Designing a minibinder against a DUF3785 domain-containing protein

A phenylalanine on a loop of the target, a DUF3785 domain-containing protein, sits at the centre of this site, flanked by two lysines and by a strand bearing tyrosines and acidic residues. All structures and binding effects described here are computed predictions, and none has been measured.

Target sequence: MSLYKFIYDDKEYLLKEENCSALINDEENPVQGVSISKIIDILNEAEEVDFDVEYYQEACPLCLEGVKEKKKFFPFLEYHFYIFSKDGEYVISNISVDYKGLSFNKLSRANKVDNSYIVSVIICENCQDYIVQIENCIV

Starting binder, 74 residues: GLPMERVEHDEANKVAEALLKAAKIDFNKVARVKVRRSGNFYYVFYRDDKGTEYLYRAPVDDLKDFKLLEKREQ

In silico complex, binder last:
Amino acid sequence: MSLYKFIYDDKEYLLKEENCSALINDEENPVQGVSISKIIDILNEAEEVDFDVEYYQEACPLCLEGVKEKKKFFPFLEYHFYIFSKDGEYVISNISVDYKGLSFNKLSRANKVDNSYIVSVIICENCQDYIVQIENCIV
Amino acid sequence: GLPMERVEHDEANKVAEALLKAAKIDFNKVARVKVRRSGNFYYVFYRDDKGTEYLYRAPVDDLKDFKLLEKREQ
């Protein structure tokens, strides 16, 4: 699929490859096999994806919503999930259906994964521009 | 868990600003904030520029009375 759709507060949001302004893949330990298209596929195959609002001290750089009203905090919708890799290559996500009953430790002991990353999808509530950030982490 | 409801954006801004004032938090060191209401209390989750996460609570009718409930360093 080329898009992911969800409803938040009675408004429809569409994550399309075209609307992503950045994919920030961990500069020190980048993971291969993870594109925006792949992220969209992971989200569509997941059972539970719950975006929620977070407030940032800076406005969306594209639409600047809230700046004219002199707001101090600006709303973005965020969702975070994990992906796991082996030899620098994507293997599975914690939100994938086939991850049920597993864990990073179980997969690591079976030599199926050796690294973990948190993926953050951050969407401007007003204009739907979004970024994806991938950061190496310990789970 | 305990039901926590989101609040309207203007309300979230008001509550977050009240926390900064009450706890003397430097606005420029706040990375992000989440505001929720449960019953007669506001709960403010905030993350500073070093990645430390805080949870504060205040009565809805007394935004000068924020209490720090939890602090988690990265």

That phenylalanine is Phe73, and the binder surrounds it with Asn13, Ala16, Glu17 and Leu20 from its first helix, Phe27 from a loop and Val33 from its first strand. The same binder strand runs alongside target Tyr55. Each candidate is made from the parent, meaning the best design so far.

1. What happens when V33K and K34N alter the first strand? Binding is predicted to be severely impaired. In the parent, Val33 touches target Phe73 and shares a backbone hydrogen bond with target Tyr55, while Lys34 forms a salt bridge with target Glu54. The candidate cannot be placed reliably. A charge beside the aromatic ring and a missing salt bridge are both plausible causes.

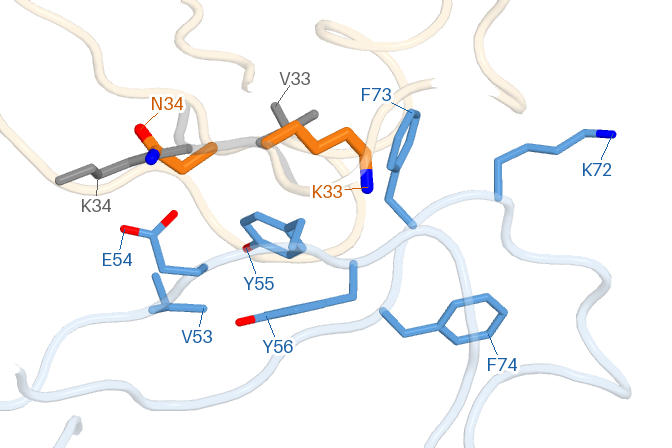
V33K and K34N are laid onto the parent's pose near target Glu54, Tyr55 and Phe73, with old side chains gray, new ones orange and target residues blue. Each close-up shows one of several predicted models, with close polar atoms joined by dashes; the discussion ignores those that don't recur across predictions.

2. How does the binder fare with E8S and N13P? It is inferior by the score, with an uncertain placement. Binder Glu8, in a loop, only grazes target Tyr55, but helical Asn13 hydrogen-bonds to the backbone of target Lys72 and Phe73. Proline cannot donate those bonds and may also distort the helix.

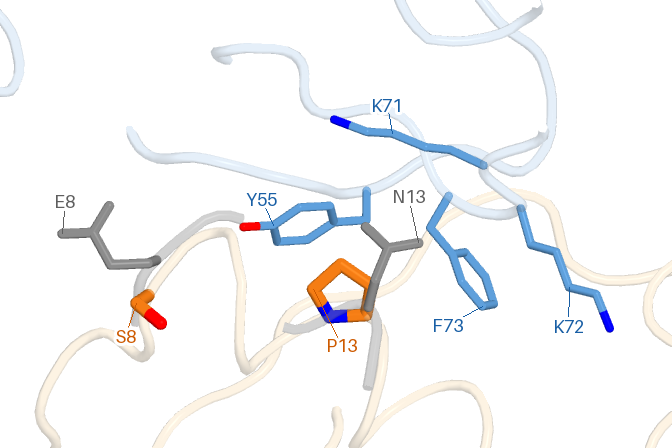
E8S and N13P are shown with target Tyr55, Lys71, Lys72 and Phe73.

3. What do N13Y and F27I do together? Predicted binding is about the same, so the parent stays. Binder Tyr13 trades asparagine's hydrogen bonds for contact with target Tyr55, Lys71 and Phe73. Ile27 still meets target Lys72 and Phe73 but misses Gln57, which also loses its bond to the backbone of binder Val30. Added aromatic packing, and a new salt bridge from binder Arg32 to target Glu54, may offset these losses.

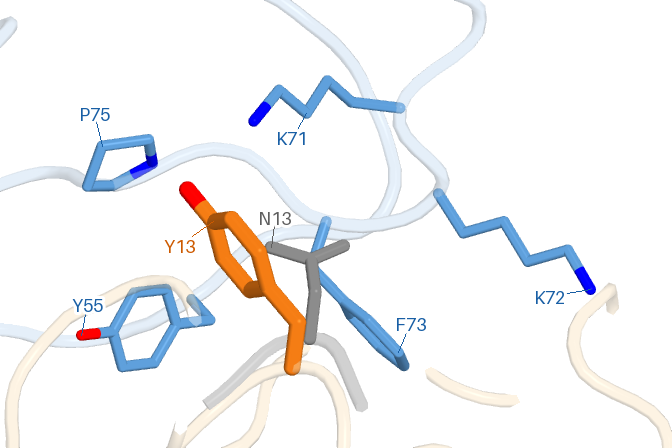
N13Y appears among target Tyr55, Lys71, Phe73 and Pro75.

4. What follows from V33R and R36W, both in the first strand? This candidate is far inferior by the score, and its contacts cannot be trusted. Arginine puts a long, charged side chain where valine meets target Phe73, and tryptophan cannot keep Arg36's salt bridge with target Asp52. Either could account for the decline.

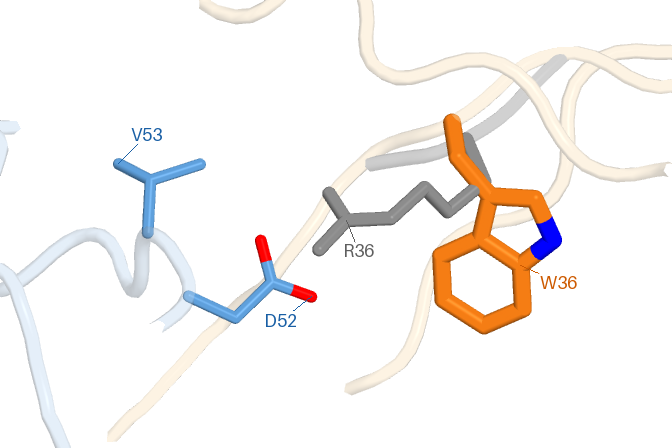
R36W is laid onto the parent's pose beside target Asp52 and Val53.

5. How does the helix take N13P with L20I? The pair is predicted to impair binding greatly, and no dependable complex emerges. Both original residues touch target Phe73. Proline again removes the amide that bonds to the target's loop, while isoleucine, though still hydrophobic, branches near the backbone and may fit the ring differently from leucine.

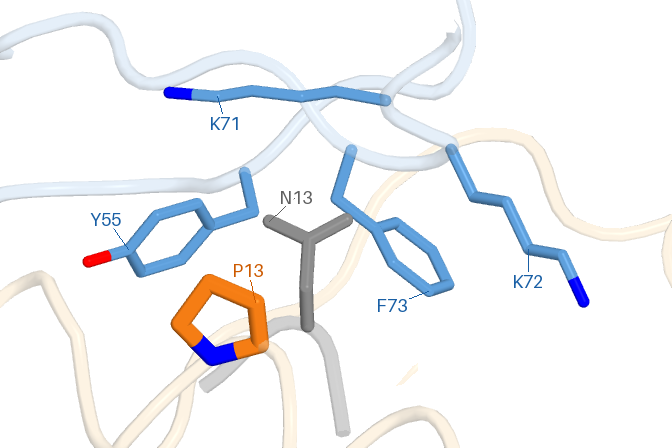
N13P is drawn with target Tyr55, Lys71, Lys72 and Phe73.

6. What is the effect of H9P and K34R? By the score, the result is far inferior, with no settled binding position. Binder His9, early in the helix, hydrogen-bonds to target Tyr55 and Glu125 and rests against Pro75. Proline has no polar group to offer, making it the likelier cause, since arginine at 34 preserves the positive charge facing target Glu54.

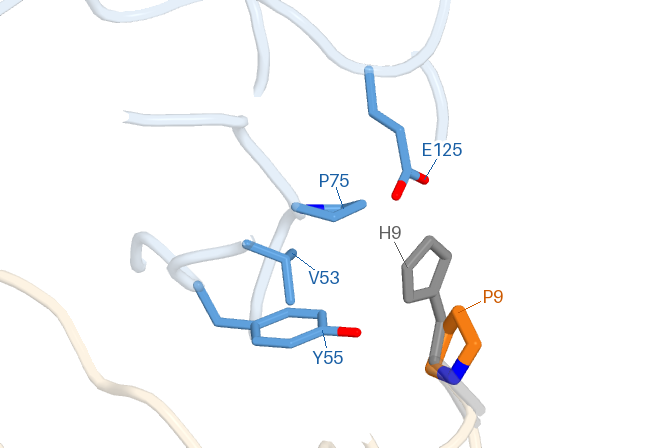
H9P is seen with target Val53, Tyr55, Pro75 and Glu125.

7. Where do N13D and F27S lead? They are predicted to impair binding heavily and leave the arrangement unresolved. Aspartate resembles Asn13 in shape but cannot donate hydrogen bonds to the target backbone. Serine lacks the ring that binder Phe27 lays against target Gln57, Lys72 and Phe73, so the target's loop probably loses support from two sides.

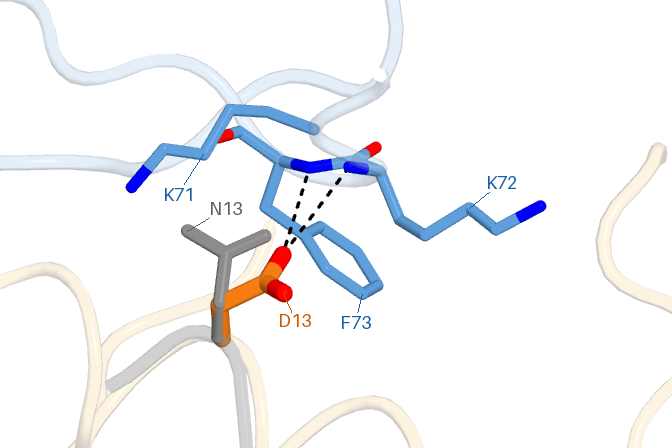
N13D is shown beside target Lys71, Lys72 and Phe73.

8. What about N13I with V33M? The candidate is inferior by the score and is not docked with any certainty. Both positions border target Phe73, and both new side chains are hydrophobic. Isoleucine, however, gives up asparagine's bonds to the target backbone without supplying a broad ring as tyrosine does, which may explain the difference from candidate 3.

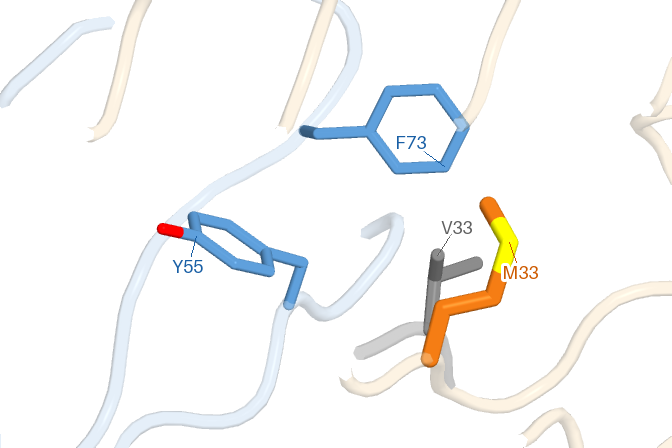
V33M appears with target Tyr55 and Phe73.

9. How do F27Q and V33K affect the design? Predicted binding is sharply impaired. The parent's loop phenylalanine and strand valine both present nonpolar surfaces to target Phe73, and these become an amide and a charge. The new contacts are unclear, but such polar surroundings would be expected to suit the ring poorly.

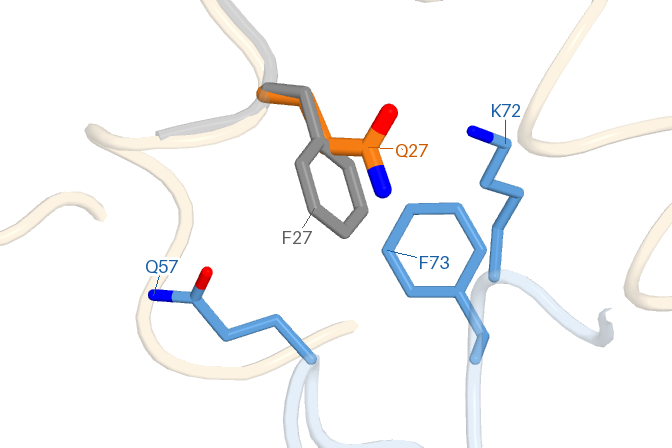
F27Q is laid onto the parent's pose near target Gln57, Lys72 and Phe73.

10. What comes of H9D and V33M? The candidate is about level by the score and is not carried forward. Binder Met33 keeps valine's contacts with target Tyr55 and Phe73, which points toward N13I as the trouble in candidate 8. The new aspartate still bonds to target Tyr55 and touches Pro75, but lies near the like charge of Glu125, and binder Glu8 approaches the target's own Asp9. Binder Arg6 may compensate by pairing with target Glu125 and touching Val53.

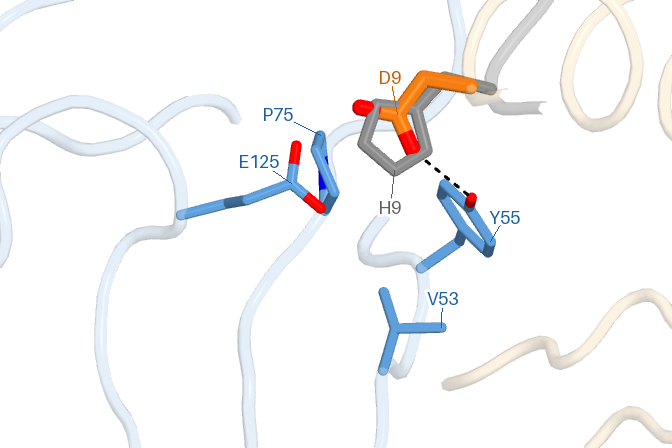
H9D is drawn among target Val53, Tyr55, Pro75 and Glu125.

11. What if the changes are N13R and R32F? They are predicted to impair binding, and the binder's position becomes doubtful. In the parent's strand, Arg32 lies against target Tyr56 and pairs with Glu78. Phenylalanine cannot make that salt bridge, and arginine at 13 may be too long to reproduce asparagine's bonds to the target backbone.

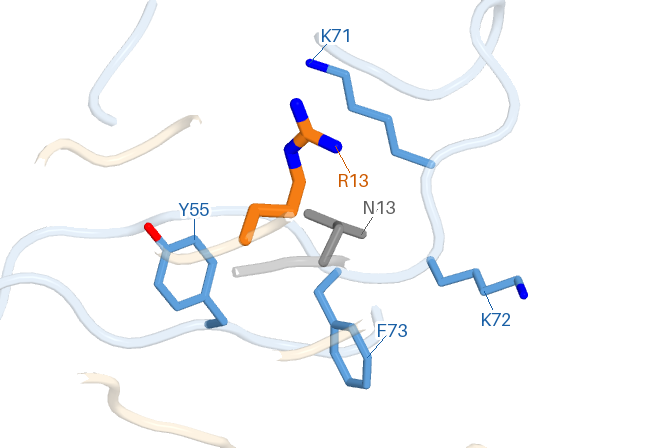
N13R is shown with target Tyr55, Lys71, Lys72 and Phe73.

12. How does a candidate with H9M and F27E compare? It is inferior by the score and lacks a reliable model of the complex. Methionine forfeits histidine's hydrogen bonds to target Tyr55 and Glu125. Glutamate at 27 might seem to complement target Lys72, but it also replaces a ring with a charge next to Phe73. The two effects cannot be separated.

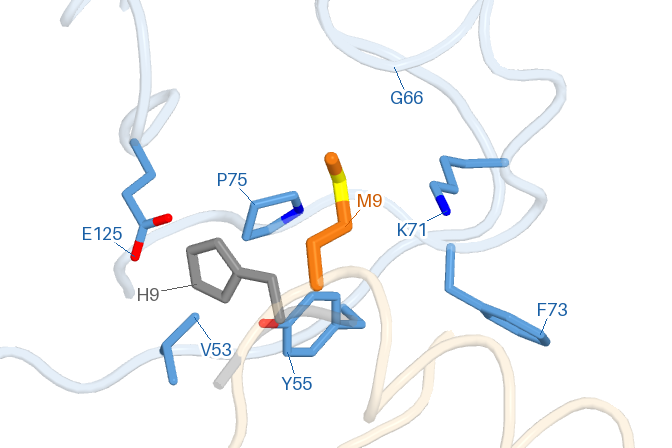
H9M appears with target residues including Tyr55, Phe73, Pro75 and Glu125.

13. What results from E17D and K34R? Predicted binding is essentially unchanged, and the parent is retained. In the helix, the shorter Asp17 loses contact with target Phe73 but gains a salt bridge with Lys72. Binder Arg34 pairs with target Glu54 just as lysine does, supporting the inference that proline is the problem in candidate 6.

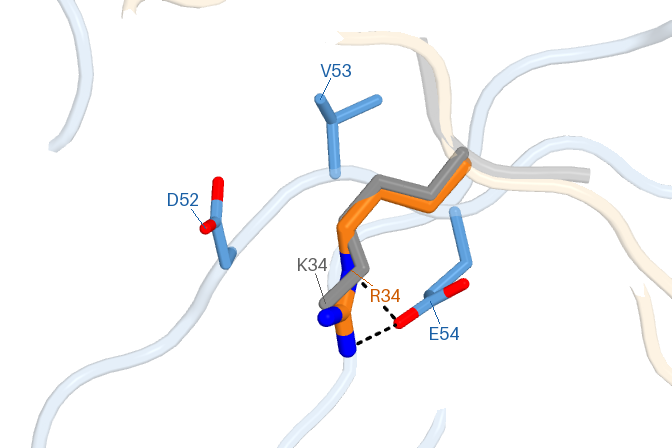
K34R is seen beside target Asp52, Val53 and Glu54.

14. What do A16R and R36N bring? The design becomes far inferior by the score, with no trustworthy placement. Binder Ala16 points a small methyl group from the helix toward target Phe73, where arginine probably lacks room. Asparagine at 36 also removes the charge that pairs with target Asp52.

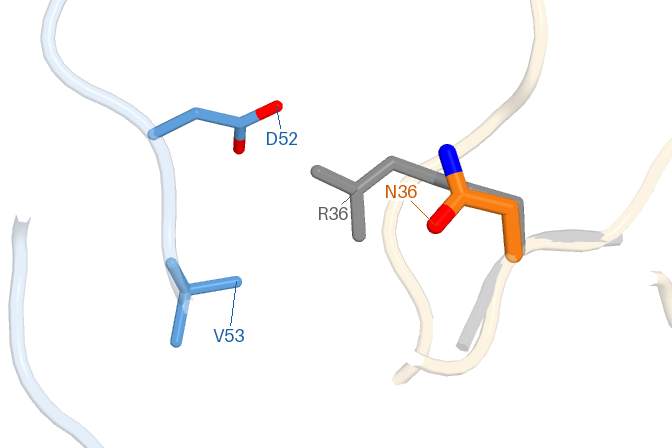
R36N is laid onto the parent's pose next to target Asp52 and Val53.

15. How do the loop changes V7Y and N28L turn out? They are predicted to impair binding and leave the docking uncertain. In the parent, Val7 only brushes target Tyr55, and Asn28 hardly reaches target Gln57. These faint contacts do not explain the result.

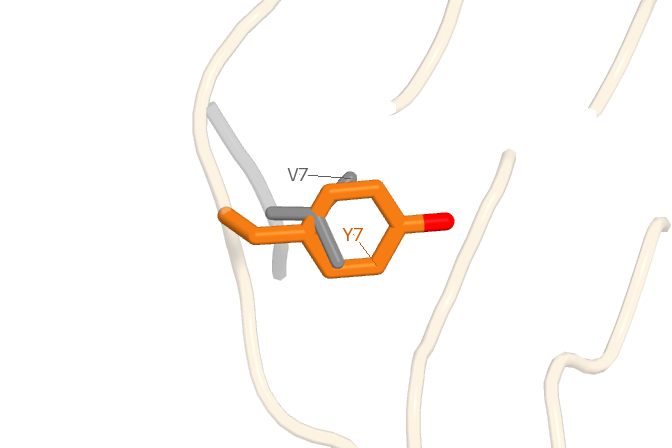
V7Y is shown with no target residue close enough to be drawn.

16. What happens with R6Q and A31V? The candidate is superior by the score and becomes the parent. In its loop, binder Arg6 touches target Tyr8 and pairs with Asp9, whereas Gln6 lies against target Val53 and hydrogen-bonds to Tyr55. Val31, in the strand, stays as marginal as alanine, and binder Arg36 gains a bond to the backbone of target Val53. Closer engagement of the target's strand may be the reason, though neither change is tested alone.

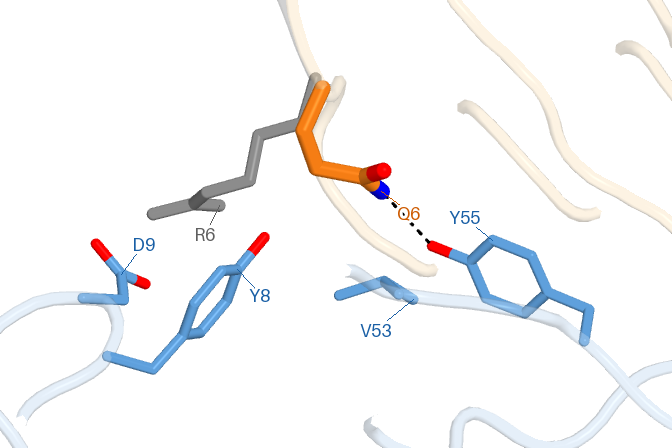
R6Q is drawn with target Tyr8, Asp9, Val53 and Tyr55.

17. How does this parent respond to R36K and F45W? The pair is predicted to improve binding, and both changes are carried forward. Binder Lys36 keeps the salt bridge with target Asp52 but drops the bond to Val53, while binder Lys34 now reaches Asp52 too. Position 45, in the second strand, has no consistent target contact before or after. Tryptophan might act through the binder's fold, but the credit cannot be divided.

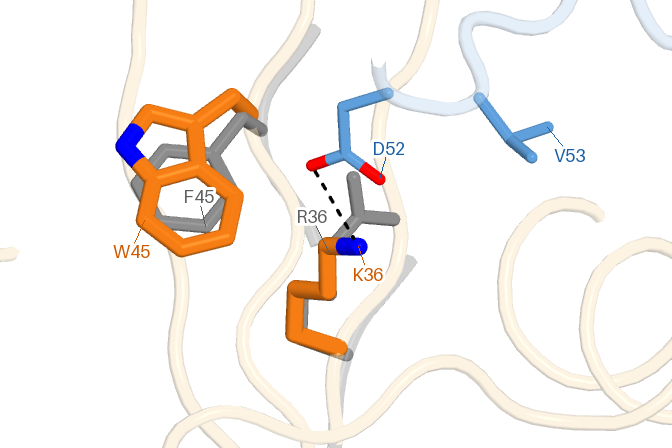
R36K and F45W appear with target Asp52 and Val53.

18. What is the outcome of N13P with K64S? It is far inferior by the score, so the parent stands. Binder Pro13 touches target Tyr55 and Phe73, but the bonds to the target's loop backbone are gone. Binder Gln6 shifts from target Val53 and Tyr55 to Tyr8 and Asp52, and binder His9 no longer rests against Tyr55. Loop position 64 makes no lasting target contact in either form, so proline is the more probable cause.

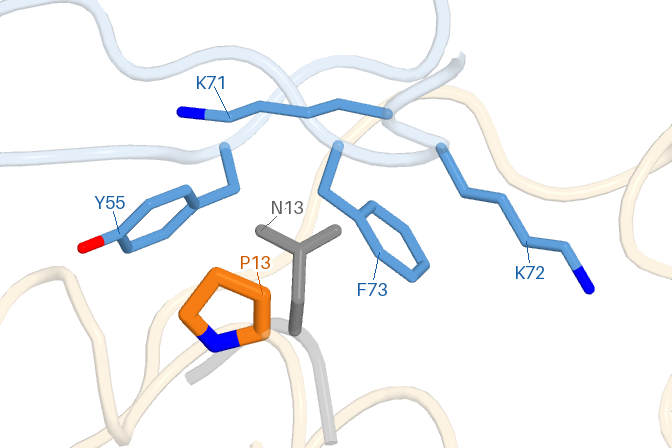
N13P is shown near target Tyr55, Lys71, Lys72 and Phe73.

The best design overall is candidate 17, which carries R6Q, A31V, R36K and F45W. It is far superior to the starting binder by the score, and its interface is predicted with confidence.

Final sequence: GLPMEQVEHDEANKVAEALLKAAKIDFNKVVRVKVKRSGNFYYVWYRDDKGTEYLYRAPVDDLKDFKLLEKREQ

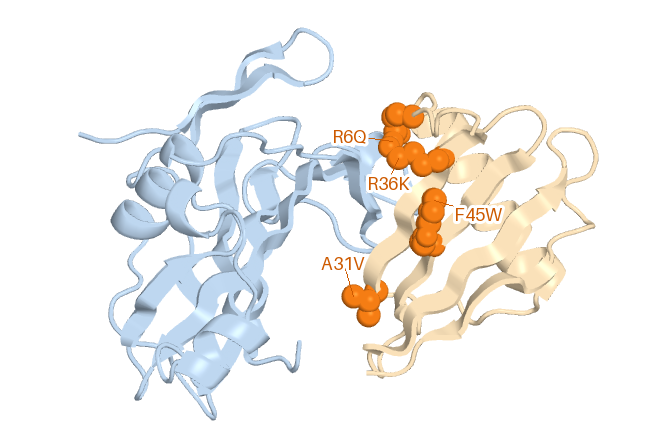
The whole final complex shows the target in pale blue and the binder in pale orange, with side chains that differ from the start as orange spheres.

What, then, does this target want from a binder? The predictions favor a nonpolar enclosure for target Phe73, built from binder Ala16, Leu20, Phe27 and Val33. Isoleucine at 27 and methionine at 33 are each tolerated in one pairing, whereas every candidate with a polar or charged residue at 16, 27 or 33 is inferior. At 13 they favor asparagine, which bonds to the backbone of the target's loop; tyrosine is the only replacement found in a candidate that holds level.

Around target Tyr55, the predictions favor backbone pairing through binder position 33 and hydrogen-bonding side chains such as Gln6 and His9. The target's acidic Asp52, Glu54 and Glu78 are matched by positive charges at binder positions 32, 34 and 36. Because all changes come in pairs, these preferences remain inferences. They argue against proline at helix positions 9 and 13, against polarity or charge in the nonpolar enclosure of Phe73, and against stripping positive charge from the binder's first strand.